Mutations in a minibinder designed against a bacterial MoaD/ThiS family protein

The target is a bacterial protein of the MoaD/ThiS family, with the sequence: MSVIKVSCKYFTTVLGATKKDGEIVEFQPGKTVQEFLDFMSAKYGDGFSRNIYAEGTMRGEKFRTPNIYLNKRRIQWVQDFPKGVQTIVGDGDEFWFGLIVGGGSF

Its site comprises an exposed strand, neighboring loops and the C-terminal tail. The starting design is a 67-residue minibinder: PPNLPFTLEFSPVRDDEGRARFRYVVRDKETGEVVEIPIPIASVSMKISEDERYEIAQSIYDRYLKR

Modelled complex:
Amino acid sequence: MSVIKVSCKYFTTVLGATKKDGEIVEFQPGKTVQEFLDFMSAKYGDGFSRNIYAEGTMRGEKFRTPNIYLNKRRIQWVQDFPKGVQTIVGDGDEFWFGLIVGGGSF
Amino acid sequence: PPNLPFTLEFSPVRDDEGRARFRYVVRDKETGEVVEIPIPIASVSMKISEDERYEIAQSIYDRYLKR
């Protein structure tokens, strides 16, 4: 089974959970961004997952939405990622976790 | 704001751990459905233009409310 290599960069409070500013992570091909986030959350625990999601409410129910960049673009931006976290992760993809810019990272 | 399909209620806040957030409350004018997202920021005193607030609110509307 081949593997892909995914670059990760960690900023702000996410640095506290990872204890490093970046790494190359091996992952399975054909997996979604959500699956990669779940893998990383399992790897680094609740300190990581609490800092990569914004937790709000939607239609009166609690929900969370990722605060991440993929290849220098915000994952939640519909024009760049029509499928959002269902986007397939590719070899050489680069994730930024916890970057805070101007009006927030959303 | 012009005739948008949503309304925006925006405020700087702190979460339960004292961390600074911009709270975006986006309401679909047609359905009345609401999404609330507290987006991380460096400080509650950060400035953000009205145009930027509405760009972010539009992104929230497009992802979570727009059909």

All structures and outcomes described here are computed predictions, not laboratory measurements. The binder initially pairs its third strand with target T57 and R59, while its helix meets target Q76, W77 and V78. Each mutant is built on the template, the best design so far. Mutations always refer to the binder.

The first mutant, I39->T, alters a third-strand residue resting against target F106. Introduced into the template, it produces a large loss in predicted binding. No reliable pose emerges, possibly because the smaller, more polar threonine covers the aromatic ring poorly.

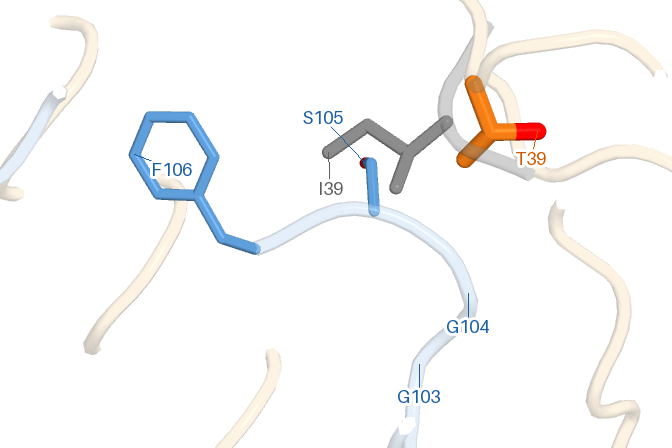
I39->T near target G103, G104, S105 and F106, with the old side chain gray, the new one orange and target residues blue. Here and below, any dashes link polar atoms that lie close in one sampled model; the text counts only contacts that most of the models share.

In M46->L + I48->Y + Y64->L, loop residues M46 and I48 originally contact target G102 and graze G103, respectively. Helix residue Y64 lies against target M58 and F63 and hydrogen-bonds to R59, T65 and Q76. Against the template, predicted binding is much weaker. The pose is uncertain; losing the tyrosine's ring and hydroxyl is a plausible but unisolated cause.

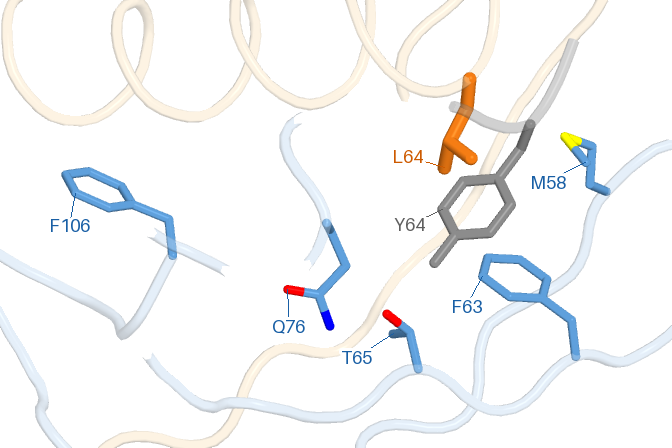
Y64->L among target M58, F63, T65, Q76 and F106.

E36->R reverses the charge of a strand residue whose backbone pairs with target T57. The computed verdict is strongly detrimental. No dependable pose results, and the original contact does not explain why, since arginine could make the same backbone bond.

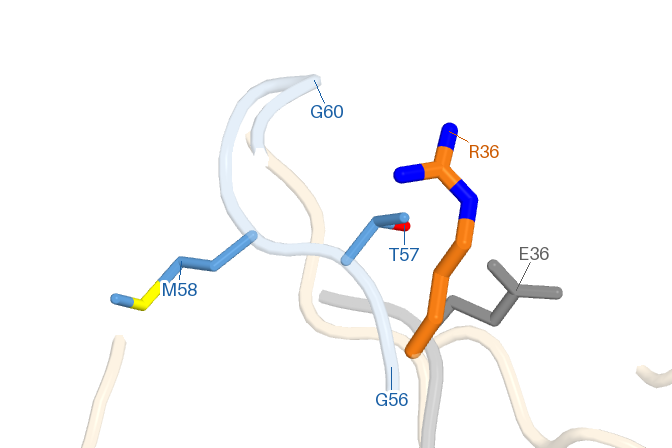
E36->R, overlaid on the earlier pose, near target G56, T57 and M58.

P40->Q + Y64->S replaces a strand proline that brushes target N67 and I100, and the tyrosine beside target M58 and F63. The prediction is sharply reduced binding. The binder has no clear placement; serine probably cannot fill the tyrosine's space, although the glutamine may also contribute.

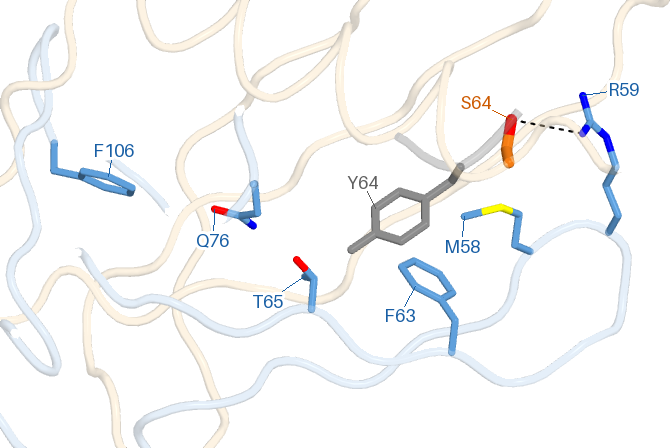
Y64->S near target M58, R59, F63, T65 and Q76.

V34->L + E36->K changes the residues paired with the backbone of target R59 and T57. These substitutions greatly reduce predicted affinity, leaving the pose unresolved. Together with E36->R, this suggests that positive charge is unwelcome at position 36, perhaps because target R59 is nearby.

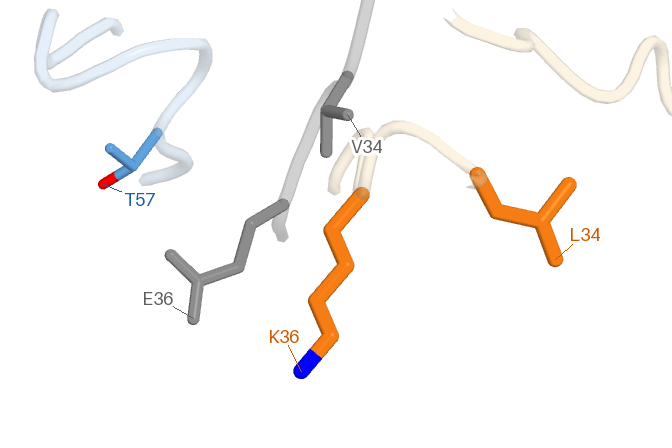
E36->K and V34->L with target T57.

E17->L + E55->D + Y64->K alters a loop salt bridge to target R50, a faint helix contact with target W77, and the tyrosine's network. In the template, it produces a large loss in modelled binding. No settled pose appears, and again the missing tyrosine is a suspect among several changes.

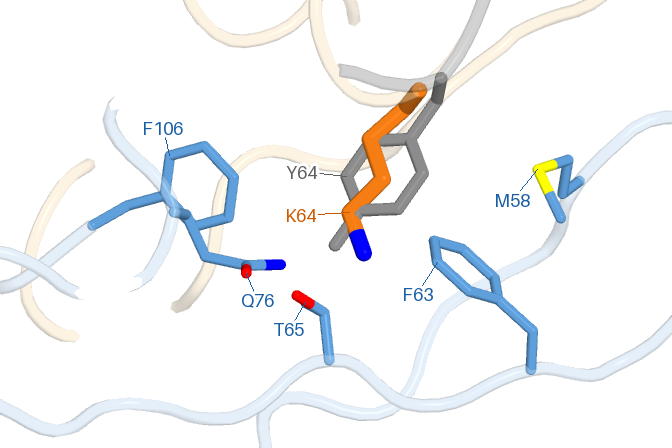
Y64->K, overlaid on the earlier pose, near target M58, F63, T65 and Q76.

In E17->D + E33->Q + V35->F, the original glutamates form salt bridges with target R50 and R59, and V35 nestles against target M58 and F63. Predicted binding is far weaker than the template's, with no trustworthy pose. Phenylalanine may crowd the valine's niche, while glutamine gives up a complementary charge.

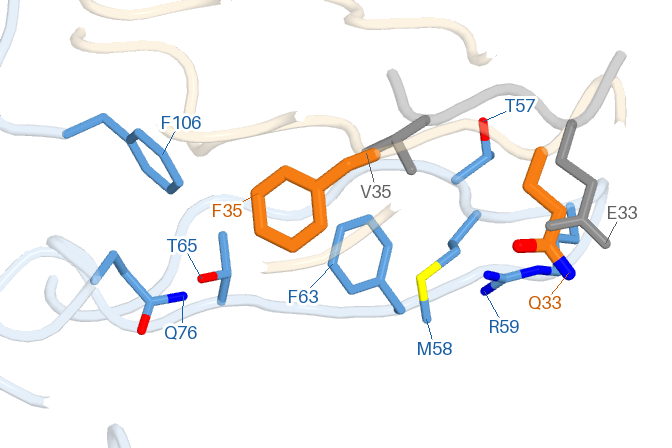
V35->F and E33->Q, overlaid on the earlier pose, near target M58, R59 and F63.

I41->L + I48->A changes loop isoleucines, the former lightly touching target I100 and G104, the latter G103. The computed verdict is severely detrimental. The pose becomes uncertain, which such marginal contacts do not readily explain.

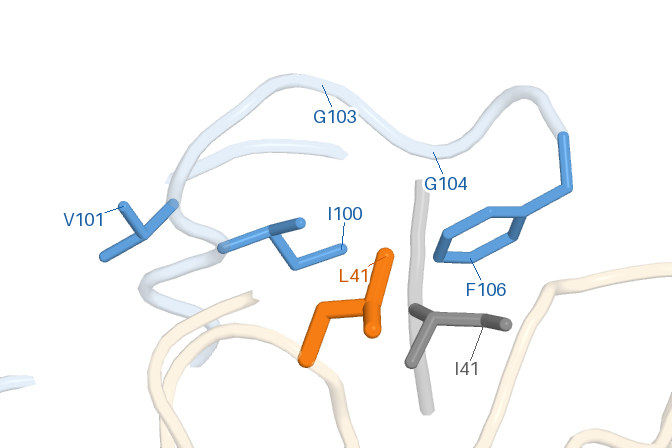
I41->L near target I100, V101, G103, G104 and F106.

I39->M + R63->Y replaces the isoleucine on target F106 and a helix arginine that lies along target Q76 and V78, hydrogen-bonding to the backbone of I75, Q76, F81 and P82. The prediction is greatly reduced binding, without a reliable pose. Tyrosine cannot reproduce arginine's fan of hydrogen-bond donors, a likely cost, although methionine may also fit poorly.

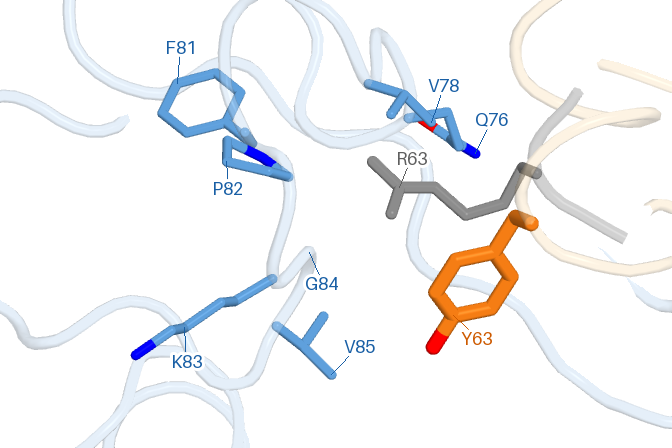
R63->Y beside target Q76, V78, F81 and P82.

I39->N revisits the contact with target F106 alone. The substitution markedly reduces predicted affinity. As with threonine, the binder finds no definite placement, suggesting that this position needs a nonpolar side chain.

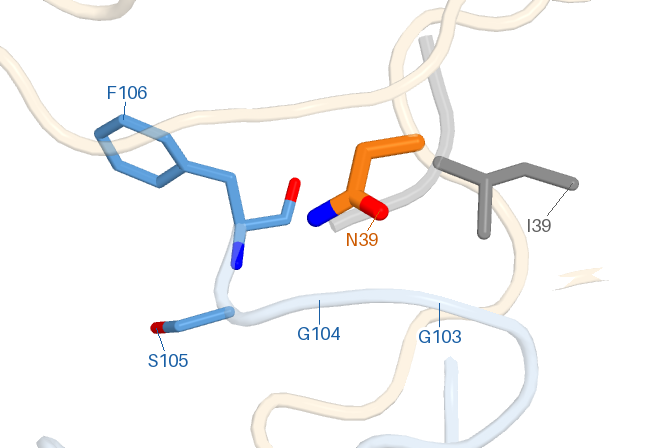
I39->N near target G103, G104, S105 and F106.

E33->H + I39->T + L65->I changes the salt bridge to target R59, the packing against F106 and a glancing helix contact with R59. In the template, it produces a large loss in expected binding. The pose is unresolved, and I39->T, given its effect alone, could suffice to explain this.

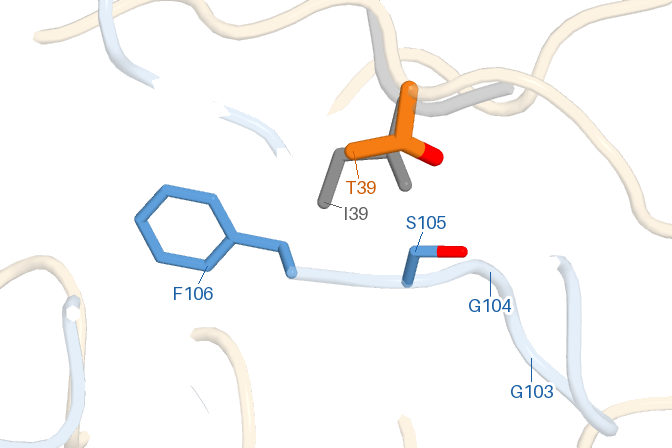
I39->T, overlaid on the earlier pose, near target G103 through F106.

I56->Q alters a helix residue that also leans on target F106. Against the template, predicted binding is much weaker. The glutamine only skims target R74, Q76 and W77. Binder E55 gains contact with W77, but I60 leaves target F106 and R63 loses its bond to target P82. A polar group here may unsettle the helix's hydrophobic face.

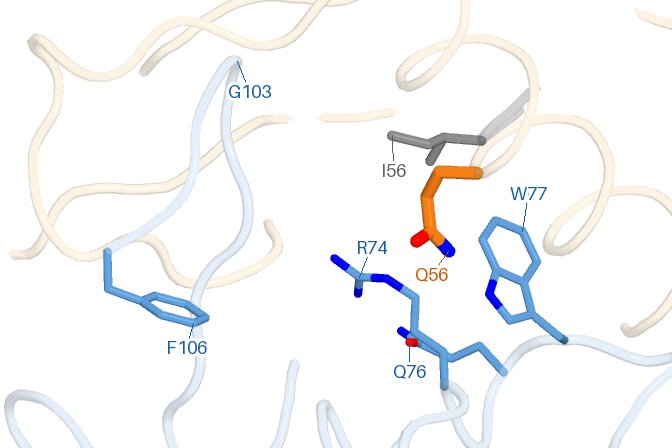
I56->Q near target R74, Q76, W77 and F106.

E33->D shortens the strand residue that lies against target R59 and pairs with its charge. The computed verdict is beneficial, and this mutant becomes the template. Aspartate keeps both interactions, while binder I56 loses its packing with target F106. The contacts do not explain the gain.

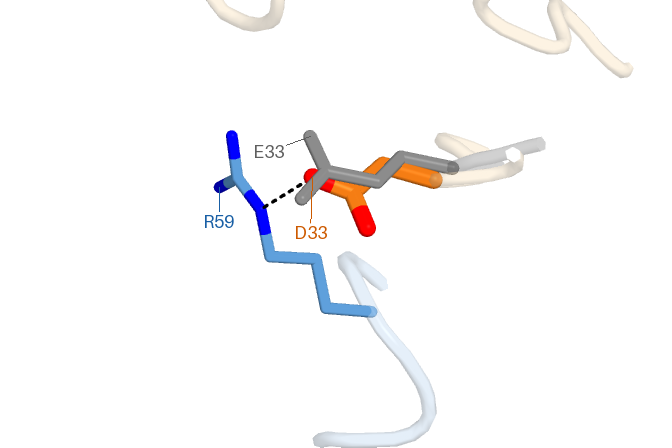
E33->D beside target R59.

S59->D replaces a helix serine that, in this template, touches target W77 and hydrogen-bonds to the backbone of Q76. The prediction is reduced binding. Aspartate retains the W77 contact but not the bond, and binder D62 parts from target V78. Losing the hydroxyl donor probably matters in this pose.

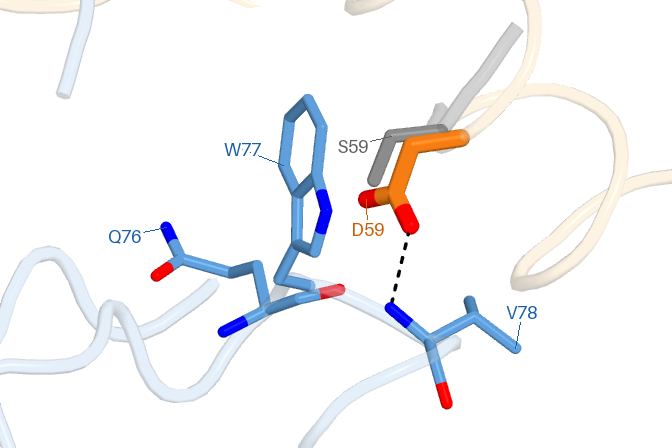
S59->D near target Q76, W77 and V78.

P38->L + S45->N + S59->D combines that mutation with changes to a strand proline resting on target E55 and a loop serine without a steady partner. These substitutions are roughly neutral for predicted affinity, and the template stays. The pose shifts: L38, with the backbone NH that proline lacks, pairs with target E55, and D59 forms a salt bridge with target R74. Binder P40 and I41 meet target A54 and I100, respectively. These gains may be offset as D33 packing and V34 pairing with target R59 disappear, along with a bond from E36 to target T57.

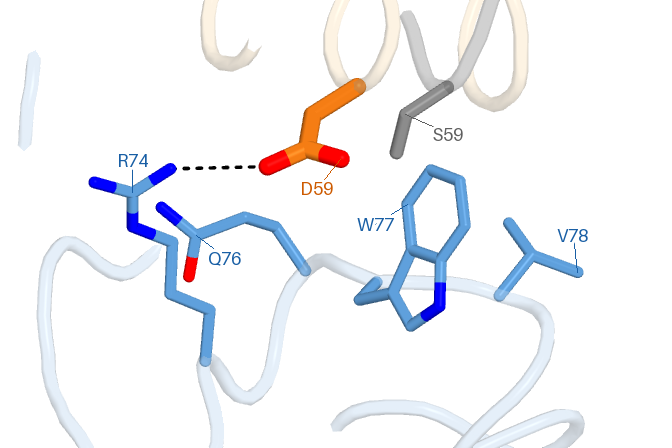
S59->D near target R74, Q76, W77 and V78.

P12->A + P38->L + S59->D again changes the residues touching target E55, Q76 and W77, now with a first-strand proline that has no lasting target contact. Predicted binding is stronger than the template's, and all three mutations are carried forward. The pose shifts with the same losses, L38 pairs with target E55, and D59 rests on W77. Binder F22 reaches target I100, P40 meets target N51, and R19 approaches the like-charged target R50. The new strand pairing may compensate for S59->D, but no mutation can be credited individually.

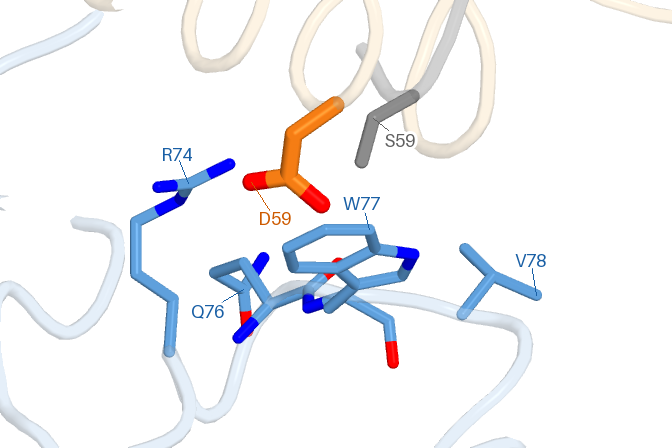
S59->D with target R74, Q76, W77 and V78.

I41->V trims a loop residue now seated against target I100. The computed verdict is detrimental. Valine scarcely reaches I100, suggesting that isoleucine's extra carbon provides useful hydrophobic contact.

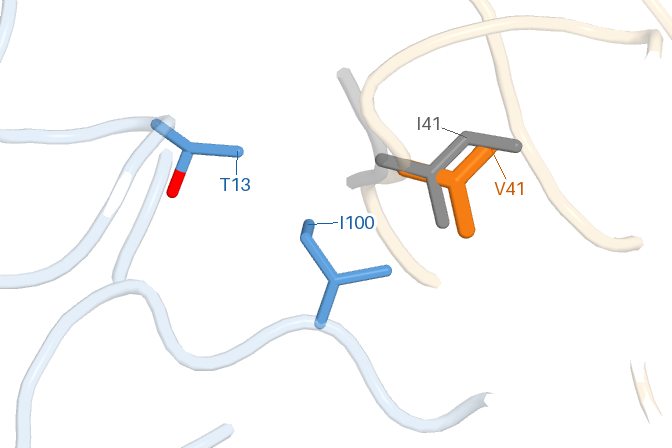
I41->V near target T13 and I100.

P1->S + R21->K changes the N-terminal residue, which has no steady target contact, and a second-strand arginine grazing target N51. The prediction is enhanced binding, and both mutations enter the template. S1 remains unengaged, while K21 just reaches target E55. Their opposite charges may help, but so faint a contact leaves the gain largely unexplained.

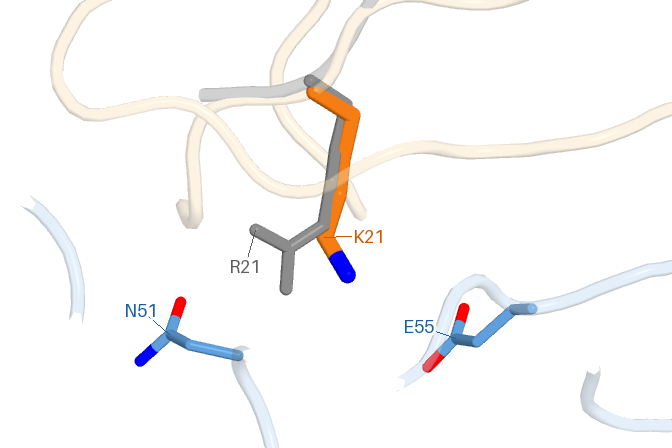
R21->K near target N51 and E55.

E36->M + E55->K + D62->L removes three binder acids: E36 pairs with target T57, E55 has no steady partner, and D62 brushes target V78. The substitutions greatly reduce predicted affinity. In a shifted pose, M36 meets target F63, K55 meets target W77, and L62 has no stable contact. Binder V35 and I37 now pair with target R59 and T57, Y24 reaches target F106, and R19 leaves target R50. The altered strand register, or less negative charge facing an arginine-rich site, may be responsible.

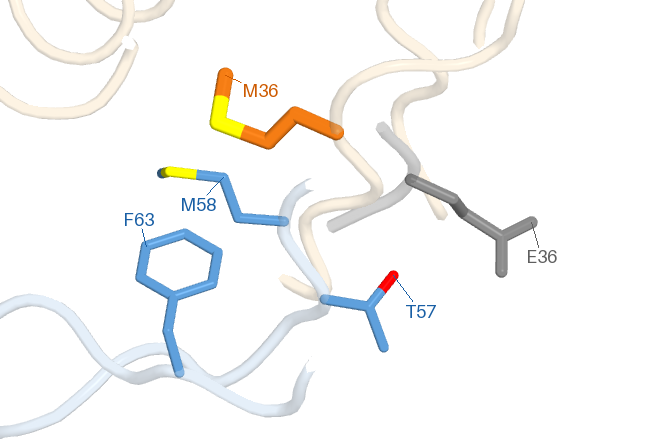
E36->M near target T57, M58 and F63, with the old binder overlaid on the new pose.

The best design overall carries P1->S + P12->A + R21->K + E33->D + P38->L + S59->D. It has a confidently modelled interface and is predicted to bind far better than the start. Its sequence is: SPNLPFTLEFSAVRDDEGRAKFRYVVRDKETGDVVEILIPIASVSMKISEDERYEIAQDIYDRYLKR

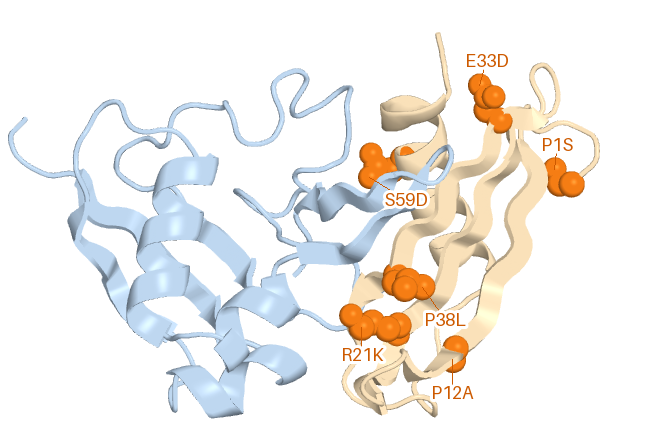
The final complex, with the target pale blue, the binder pale orange and side chains differing from the start as orange spheres.

The predictions favor a binder that pairs a strand with the target and sets a helix beside it. On the strand, E36 and L38 bond to the backbone of target T57 and E55, a short acid at position 33 meets target R59, and aliphatic V35 and I37 cover target F63. Binder P40 rests on target N51, Y53 and A54, while hydrophobic loop residues I41, M46 and I48 suit target I100 and V101. On the helix, R63 donates hydrogen bonds to the backbone of target I75, Q76 and F81, and Y64 offers its ring to target F63 and a hydrogen bond to T65. Binder D59 engages target R74 and W77, but is favored only in combination, alongside L38 and A12.

The predictions disfavor polar residues at binder positions 39 and 56, at least in the starting pose, positive charge at 36, and a shorter side chain at 41. They also support keeping R63 and Y64, although these are only ever replaced together with other residues.